# Shaping a minibinder for a phage tail assembly chaperone

The target is a tail assembly chaperone from an unclassified Queuovirinae phage, or possibly one domain of it. Its binding site is largely helical and mixes hydrophobic patches with charged and polar side chains.

Target sequence: MTTKKSLASATMDQFFTRQNAEKGIKVPLLLPDGTPTAEFVVIRGVDSDIFRTRETQTMRKTAEALAELEAEAKEKKRKVDPDTKSKVMDEIELELISVLVKDWSFPMECTLENVMDFLREAPQVRNLINTKAGARKDFFELNAKPSANGQNENSNSNDAQKDQK

Starting binder, 75 residues: SQEEKQRRADEALAEARAALALPPSDDLIEQGYLLMIKHIYDKYEPAGPDDESLFTTLKRLLERHPAYVAEQARQ

Co-folded model of the target and the binder:
Amino acid sequence: MTTKKSLASATMDQFFTRQNAEKGIKVPLLLPDGTPTAEFVVIRGVDSDIFRTRETQTMRKTAEALAELEAEAKEKKRKVDPDTKSKVMDEIELELISVLVKDWSFPMECTLENVMDFLREAPQVRNLINTKAGARKDFFELNAKPSANGQNENSNSNDAQKDQK
Amino acid sequence: SQEEKQRRADEALAEARAALALPPSDDLIEQGYLLMIKHIYDKYEPAGPDDESLFTTLKRLLERHPAYVAEQARQ
């Protein structure tokens, strides 16, 4: 008699993604030719509250920036220059992806400006971050199981006794 | 089929809203999403229906939004 079809049981907090998205994951960096390095970035997931807040702010910035370009062009009786618009949009896009970087191994301070400077010149790393930040299962990697809980005495939501906010 | 397209659009929008947990917002934020989605639309191709990358998710979230669909129809 099998009322269960061999699936493992789980507690409610094992389905939670927001707290793990806030902690982030360490993503090793490769040189453009694929050579492994000791360098890494720590990225937050797209479910993190910090990213969602900054995403909303970035979208407001997008609308405001385009409105300013349109107003200037209208005053000059011209259309918005497509190259100027594309450059403005490229920078805001860069900011959006850069917000995902929480920390890194490089010696300079991991500020939004410094991350943007780096990623502007490293499109392969932008692609890596784009891919990893949405991969929710990577934020639940098995190495975060009991033996991998290095901050097990903190009140972080590793065990999620307070399962909702 | 038209009915299948509508059903898929409704499901995708509901999932997108749940996944993003977007706060209520004025028109500027929605306008910003539409502008950003149009900007990245041709730059990032999804690897398939299971692609979860940030930009693919953004495209799917607003791709079925009524304002976006109406704008695409005007073009």

On the binder's second helix, L28, I29, Y33, L35 and M36 cover a target surface that includes T56, M59, A63, L66 and M89. Further along, binder H39, K43 and Y44 meet the target's acidic pair, D90 and E93. The third helix brings S53, L54 and F55 to target N130.

All structures and outcomes here are computed, and no experiment backs them. Each round makes one or more swaps in the working design, the best binder so far.

## Round 1: L to A at position 20, I to F at 29, F to M at 55

What does one swap in each helix do?

Prediction: Computed affinity falls sharply, and no reliable pose emerges. Binder I29 originally rests against target T56 and R60, and F55 against target E93, I97 and N130, while L20 has no lasting contact. Reshaping either contact could spoil the fit, but the swaps cannot be judged separately.

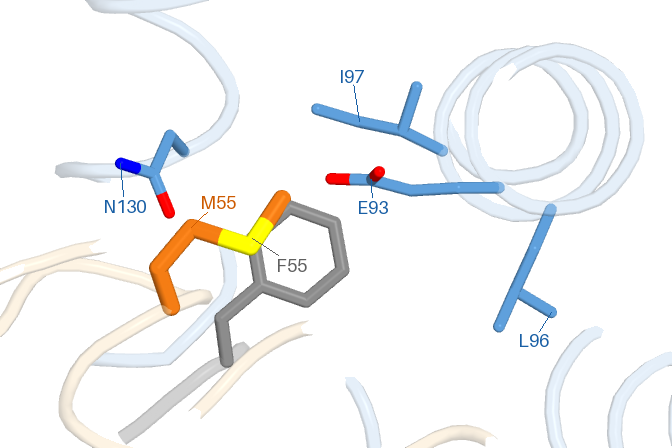
F to M at position 55 near target E93, L96, I97 and N130, with the old side chain gray, the new one orange and target residues blue. Here and below, any dashes link polar atoms that lie close in one sampled model; a bond that most other predictions lack is treated as absent in the text.

## Round 2: I to G at position 29

What follows from removing this second-helix side chain?

Prediction: The variant is far inferior by the score and cannot be placed with confidence. Glycine leaves nothing to cover target T56 and R60, and its flexibility may also loosen the helix.

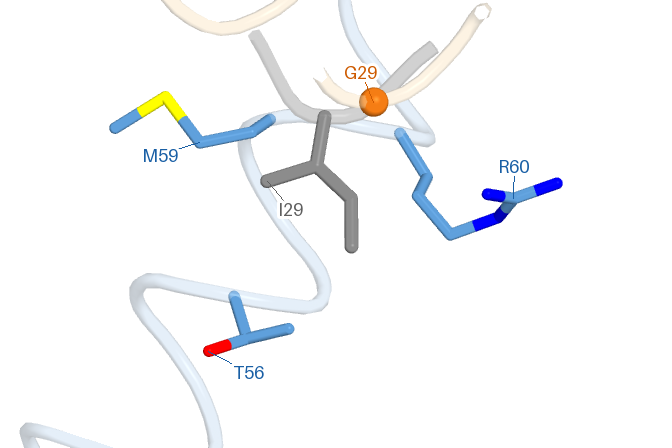
I to G at position 29, with target T56, M59 and R60.

## Round 3: I to S at position 29

How does a small polar residue fare here?

Prediction: It underperforms badly in silico, with no dependable pose. Serine probably cannot replace the hydrophobic surface that isoleucine offers to target T56 and the long side chain of target R60.

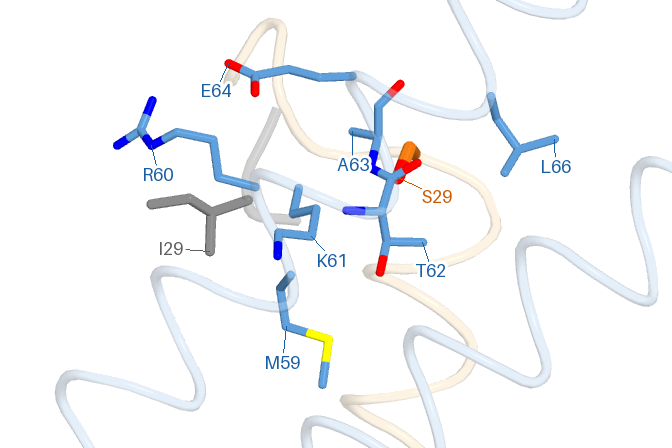
I to S at position 29, laid onto the earlier pose near target M59, R60 and A63.

## Round 4: H to V at position 39, Y to H at 44, L to T at 58

What comes of smaller side chains on the second and third helices?

Prediction: Modelled affinity falls steeply, leaving the pose uncertain. Binder H39 starts out hydrogen-bonded to target D90 and E93, and Y44 to E93, while L58 grazes target E55 and L96. Valine cannot make histidine's bonds, though any of the three swaps may contribute.

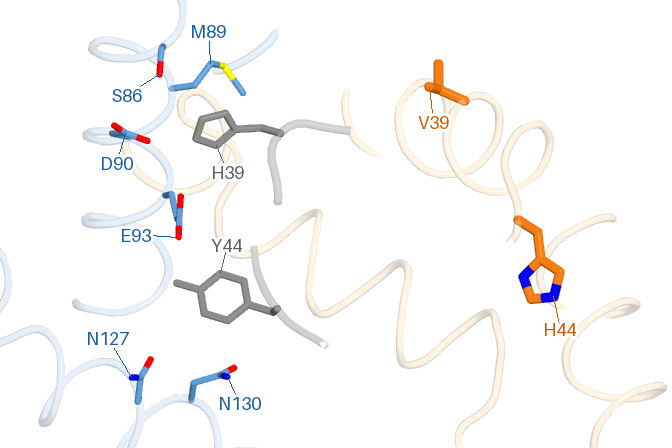
H to V at position 39 and Y to H at 44, overlaid on the earlier pose near target M89, D90 and E93.

## Round 5: Y to F at position 33, E to Y at 52

What if the second helix trades away a hydroxyl and the third takes on a ring?

Prediction: The pair is inferior by the score and has no convincing pose. Phenylalanine lacks the hydroxyl that lets binder Y33 bond to target E55. Binder E52 only brushes target G134, A135 and R136, but its charge may suit that arginine. Either loss could matter.

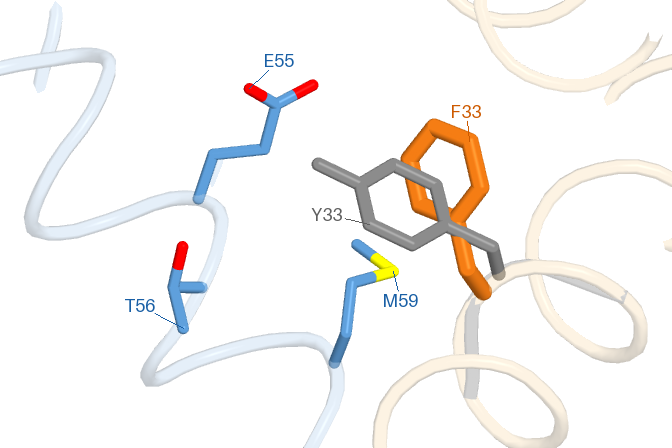
Y to F at position 33, with target E55, T56 and M59.

## Round 6: M to W at position 36

How does the middle of the second helix respond to tryptophan?

Prediction: Expected affinity falls, and the binder's placement becomes doubtful. Flexible M36 nestles among target M59, M89, I92 and E93, where a rigid double ring is probably too bulky.

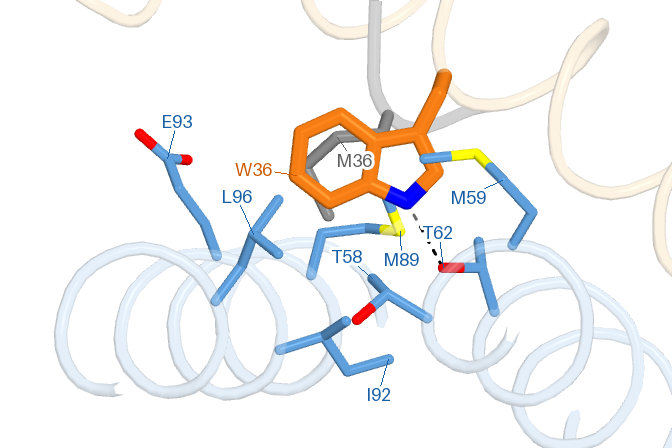
M to W at position 36, among target M59, M89, I92 and E93.

## Round 7: H to W at position 39, S to Y at 53

What do two large aromatics bring?

Prediction: The design underperforms by a wide margin in silico, without a trustworthy pose. Binder H39 normally lies against target M89 while bonding to the acidic pair, and S53 sits against target N130. Crowding at either spot is plausible.

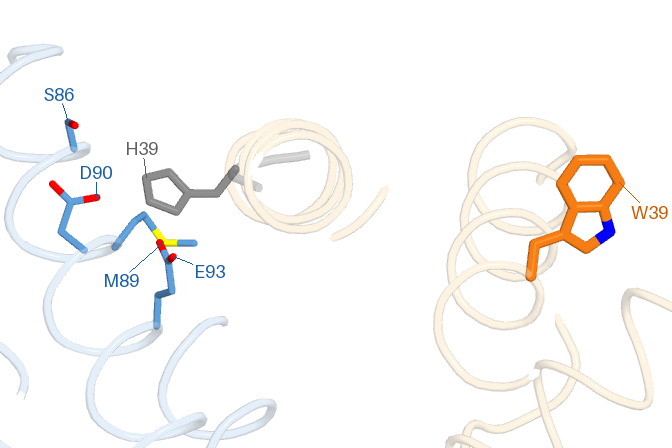
H to W at position 39, laid onto the earlier pose beside target S86, M89, D90 and E93.

## Round 8: L to N at position 58

Does a polar residue suit this third-helix position?

Prediction: Computed affinity falls, and the pose is unresolved. Binder L58 only skims target E55 and L96, so contacts explain little. Leucine may instead support the binder's own fold, a job less suited to asparagine.

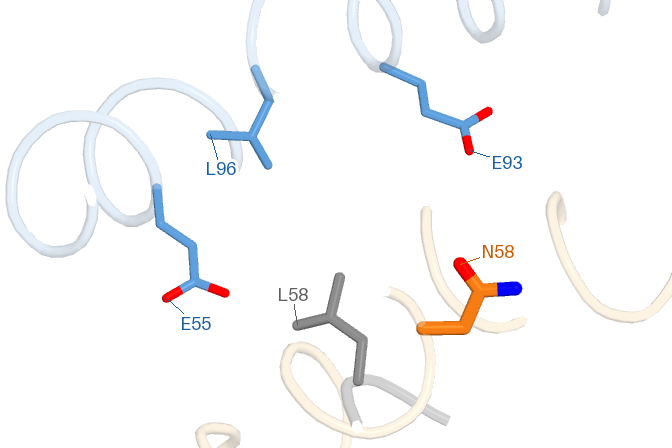
L to N at position 58, with target E55, E93 and L96.

## Round 9: I to Y at position 29

How does tyrosine compare with isoleucine?

Prediction: It is inferior by the score, with no firm pose, though it costs less than glycine or serine. Since smaller and larger replacements both lose, the surface at target T56 and R60 seems to prefer a medium-sized hydrophobic residue. The starting binder remains the working design.

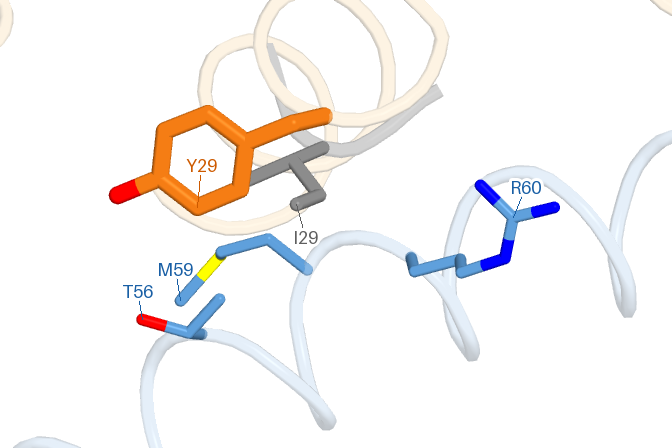
I to Y at position 29, with target T56, M59 and R60.

## Round 10: A to E at position 21, T to S at 57

What happens with a new charge on the first helix and one methyl fewer on the third?

Prediction: Modelled affinity rises, and both swaps enter the working design. Neither position holds a steady contact with the target before or after, so the interface does not explain the gain.

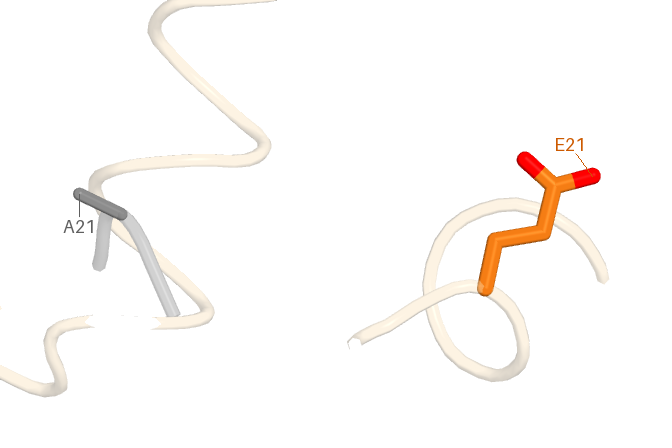
A to E at position 21, with the old binder laid onto the new pose and no target residue nearby.

## Round 11: E to Q at position 11, D to N at 42

What if two acids become amides?

Prediction: The variant underperforms in silico and is set aside. Neither original residue engages the target. Afterward, Q11 on the first helix just grazes target K74 and N42 on the second stays clear, too little to account for the loss.

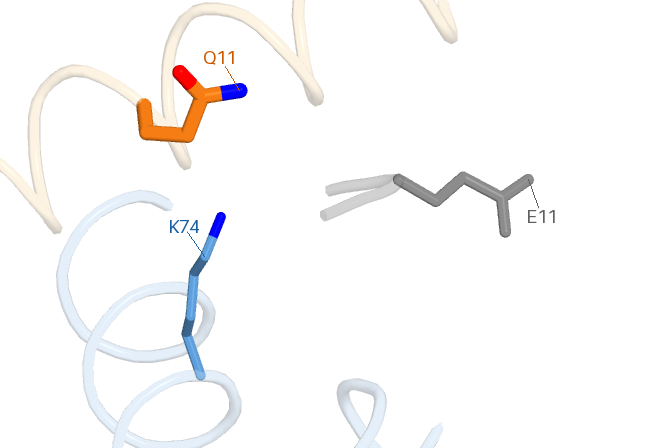
E to Q at position 11 near target K74, with the old binder laid onto the new pose.

## Round 12: P to A at position 46

What does replacing a proline late in the second helix do?

Prediction: Expected affinity rises greatly, and the swap is carried forward. Neither residue has a lasting target contact, but the pose shifts. Binder S53 gains packing against target N127 and hydrogen bonds to N130, while binder Y33 lets go of target E55, and binder M36 of target I92.

Proline restricts the backbone and lacks the amide hydrogen used in helical bonding. Alanine may therefore let the helices settle differently against the target.

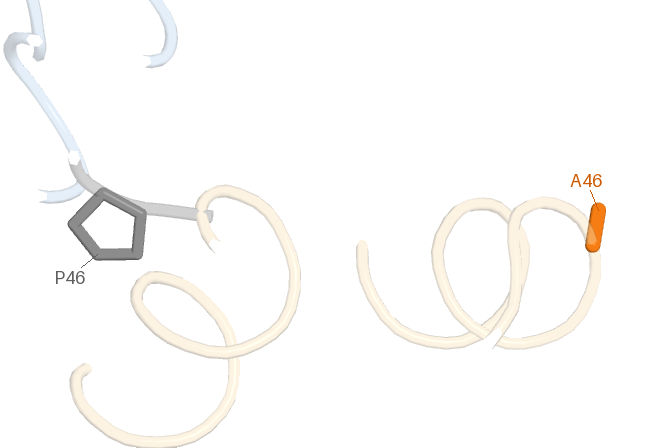
P to A at position 46, with the old binder overlaid on the new pose and no target residue in range.

## Round 13: R to D at position 8, D to E at 10

How does a more negative first helix fare?

Prediction: It is about level by the score, so the working design stands. Both positions stay off the target, which probably explains the indifference.

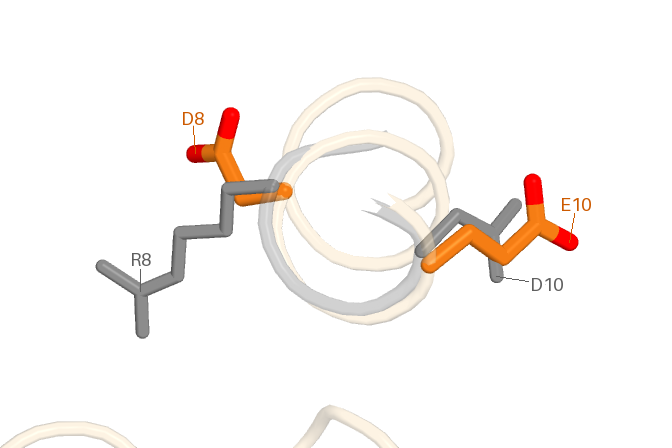
R to D at position 8 and D to E at 10, with no target residue nearby.

## Round 14: R to L at position 60, E to Q at 63, R to L at 64

What follows from neutralizing three charges on the third helix?

Prediction: Computed affinity falls, and the swaps are dropped. In the working design, binder R60 forms a salt bridge with target E55, binder E63 with target R136, and binder R64 with target D47 and E55.

All these bridges disappear. Binder L60 now leans on target N130, Q63 bonds to the backbone of target G134, and L64 covers target V46, F51 and E55. Elsewhere, binder K43 loses its bridge to target E93. The new contacts apparently cannot repay the lost charge pairing, though no single swap can be blamed.

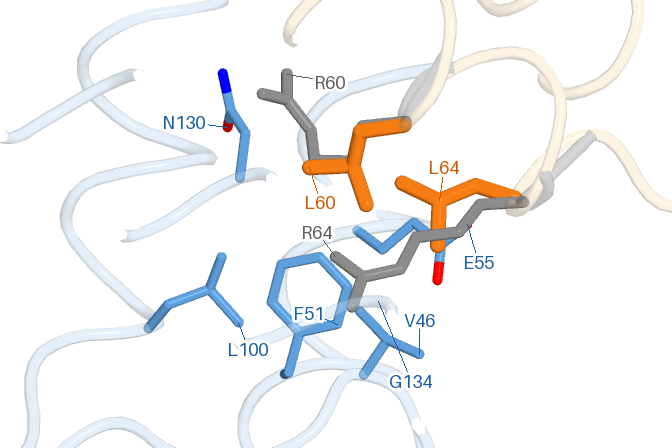
R to L at positions 60 and 64 near target V46, F51, E55 and N130, with the old binder laid onto the new pose.

## Round 15: D to E at position 10

What does lengthening this acid do by itself?

Prediction: Modelled affinity holds about steady, and the swap is not kept. The charge is the same, and neither side chain engages the target.

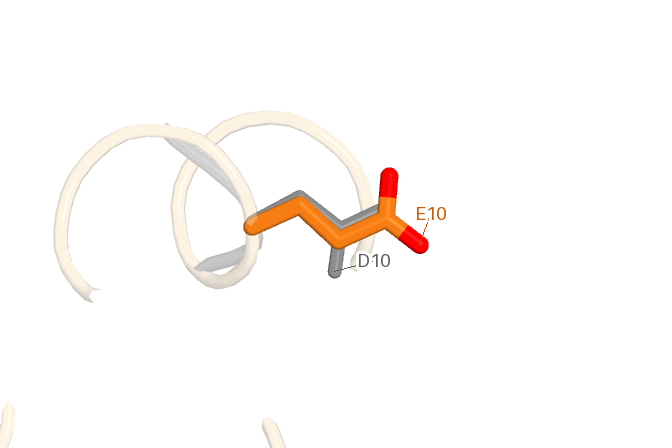
D to E at position 10, with no target residue close enough to draw.

## Round 16: R to D at position 8, D to N at 42

How do these two familiar swaps behave together?

Prediction: They roughly tie with the working design in silico and are left out. Neither position makes a steady target contact. This hints that Q11 lies behind the loss in round 11, although the working design has since changed.

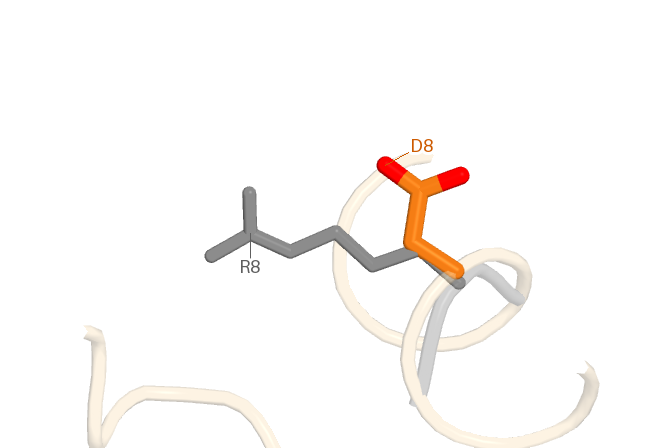
R to D at position 8, with no target residue in range.

## Round 17: E to K at position 45

Does reversing a charge late in the second helix matter?

Prediction: Expected affinity is essentially unchanged, so E45 stays. Neither residue holds on to the target, which suggests that charge counts mainly where it has a partner.

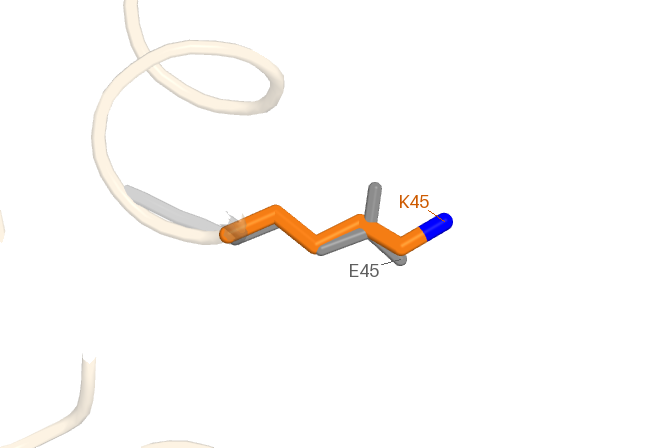
E to K at position 45, with no target residue nearby.

## Round 18: E to A at position 21, Y to F at 44, P to R at 66

What comes of restoring an alanine, removing a hydroxyl and replacing a third-helix proline?

Prediction: The variant is superior by the score and becomes the working design. None of these positions has a steady target contact before or after, as Y44 no longer bonds to target E93 by this stage. Binder M36 regains target I92, while binder L28 stops packing against target R60, and binder R64 against target V46. Removing proline may steady the helix, but no swap is isolated and the contacts leave the cause open.

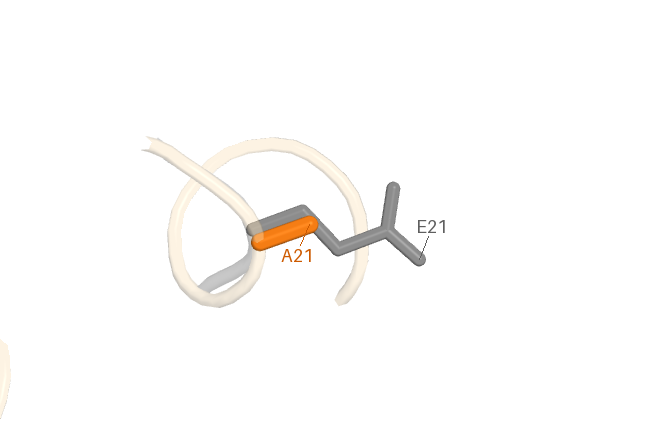
E to A at position 21, with no target residue close enough to draw.

## The final design

The round 18 design is the best overall and far outperforms the start in silico. It carries Y to F at position 44, P to A at 46, T to S at 57 and P to R at 66, and its interface is modelled with confidence.

Final sequence: SQEEKQRRADEALAEARAALALPPSDDLIEQGYLLMIKHIYDKFEAAGPDDESLFTSLKRLLERHRAYVAEQARQ

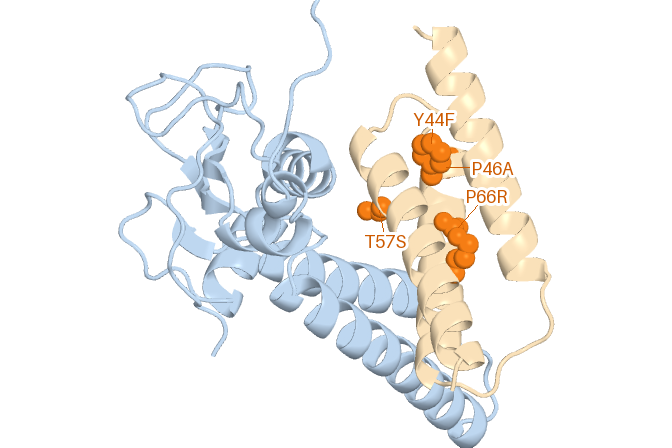
The whole final complex, with the target pale blue, the binder pale orange and side chains that differ from the start as orange spheres.

## What this target wants from a binder

The predictions favor a hydrophobic face on the second helix. Binder L28 meets target A63, I29 meets T56 and R60, Y33 meets M59, L35 meets T62 and L66, and M36 meets M89 and I92. Beside this face, the target's acids suit hydrogen-bond donors and positive charge, with binder H39 reaching D90 and K43 bridging D90 and E93.

On the third helix, the favored design uses small polar residues, S53 and S57, at the target's N127 and N130 patch. Complementary charges follow: binder R60 and R64 for the target's D47 and E55 patch, and binder E63 for target R136.

The predictions argue against tiny or aromatic residues at binder position 29, tryptophan at 36, asparagine at 58, and stripping the charges at 60, 63 and 64 together. Replacing H39 also looks risky, though it changes only alongside other residues. Finally, they favor alanine over proline at 46, where the largest gain comes from a position with no steady target contact.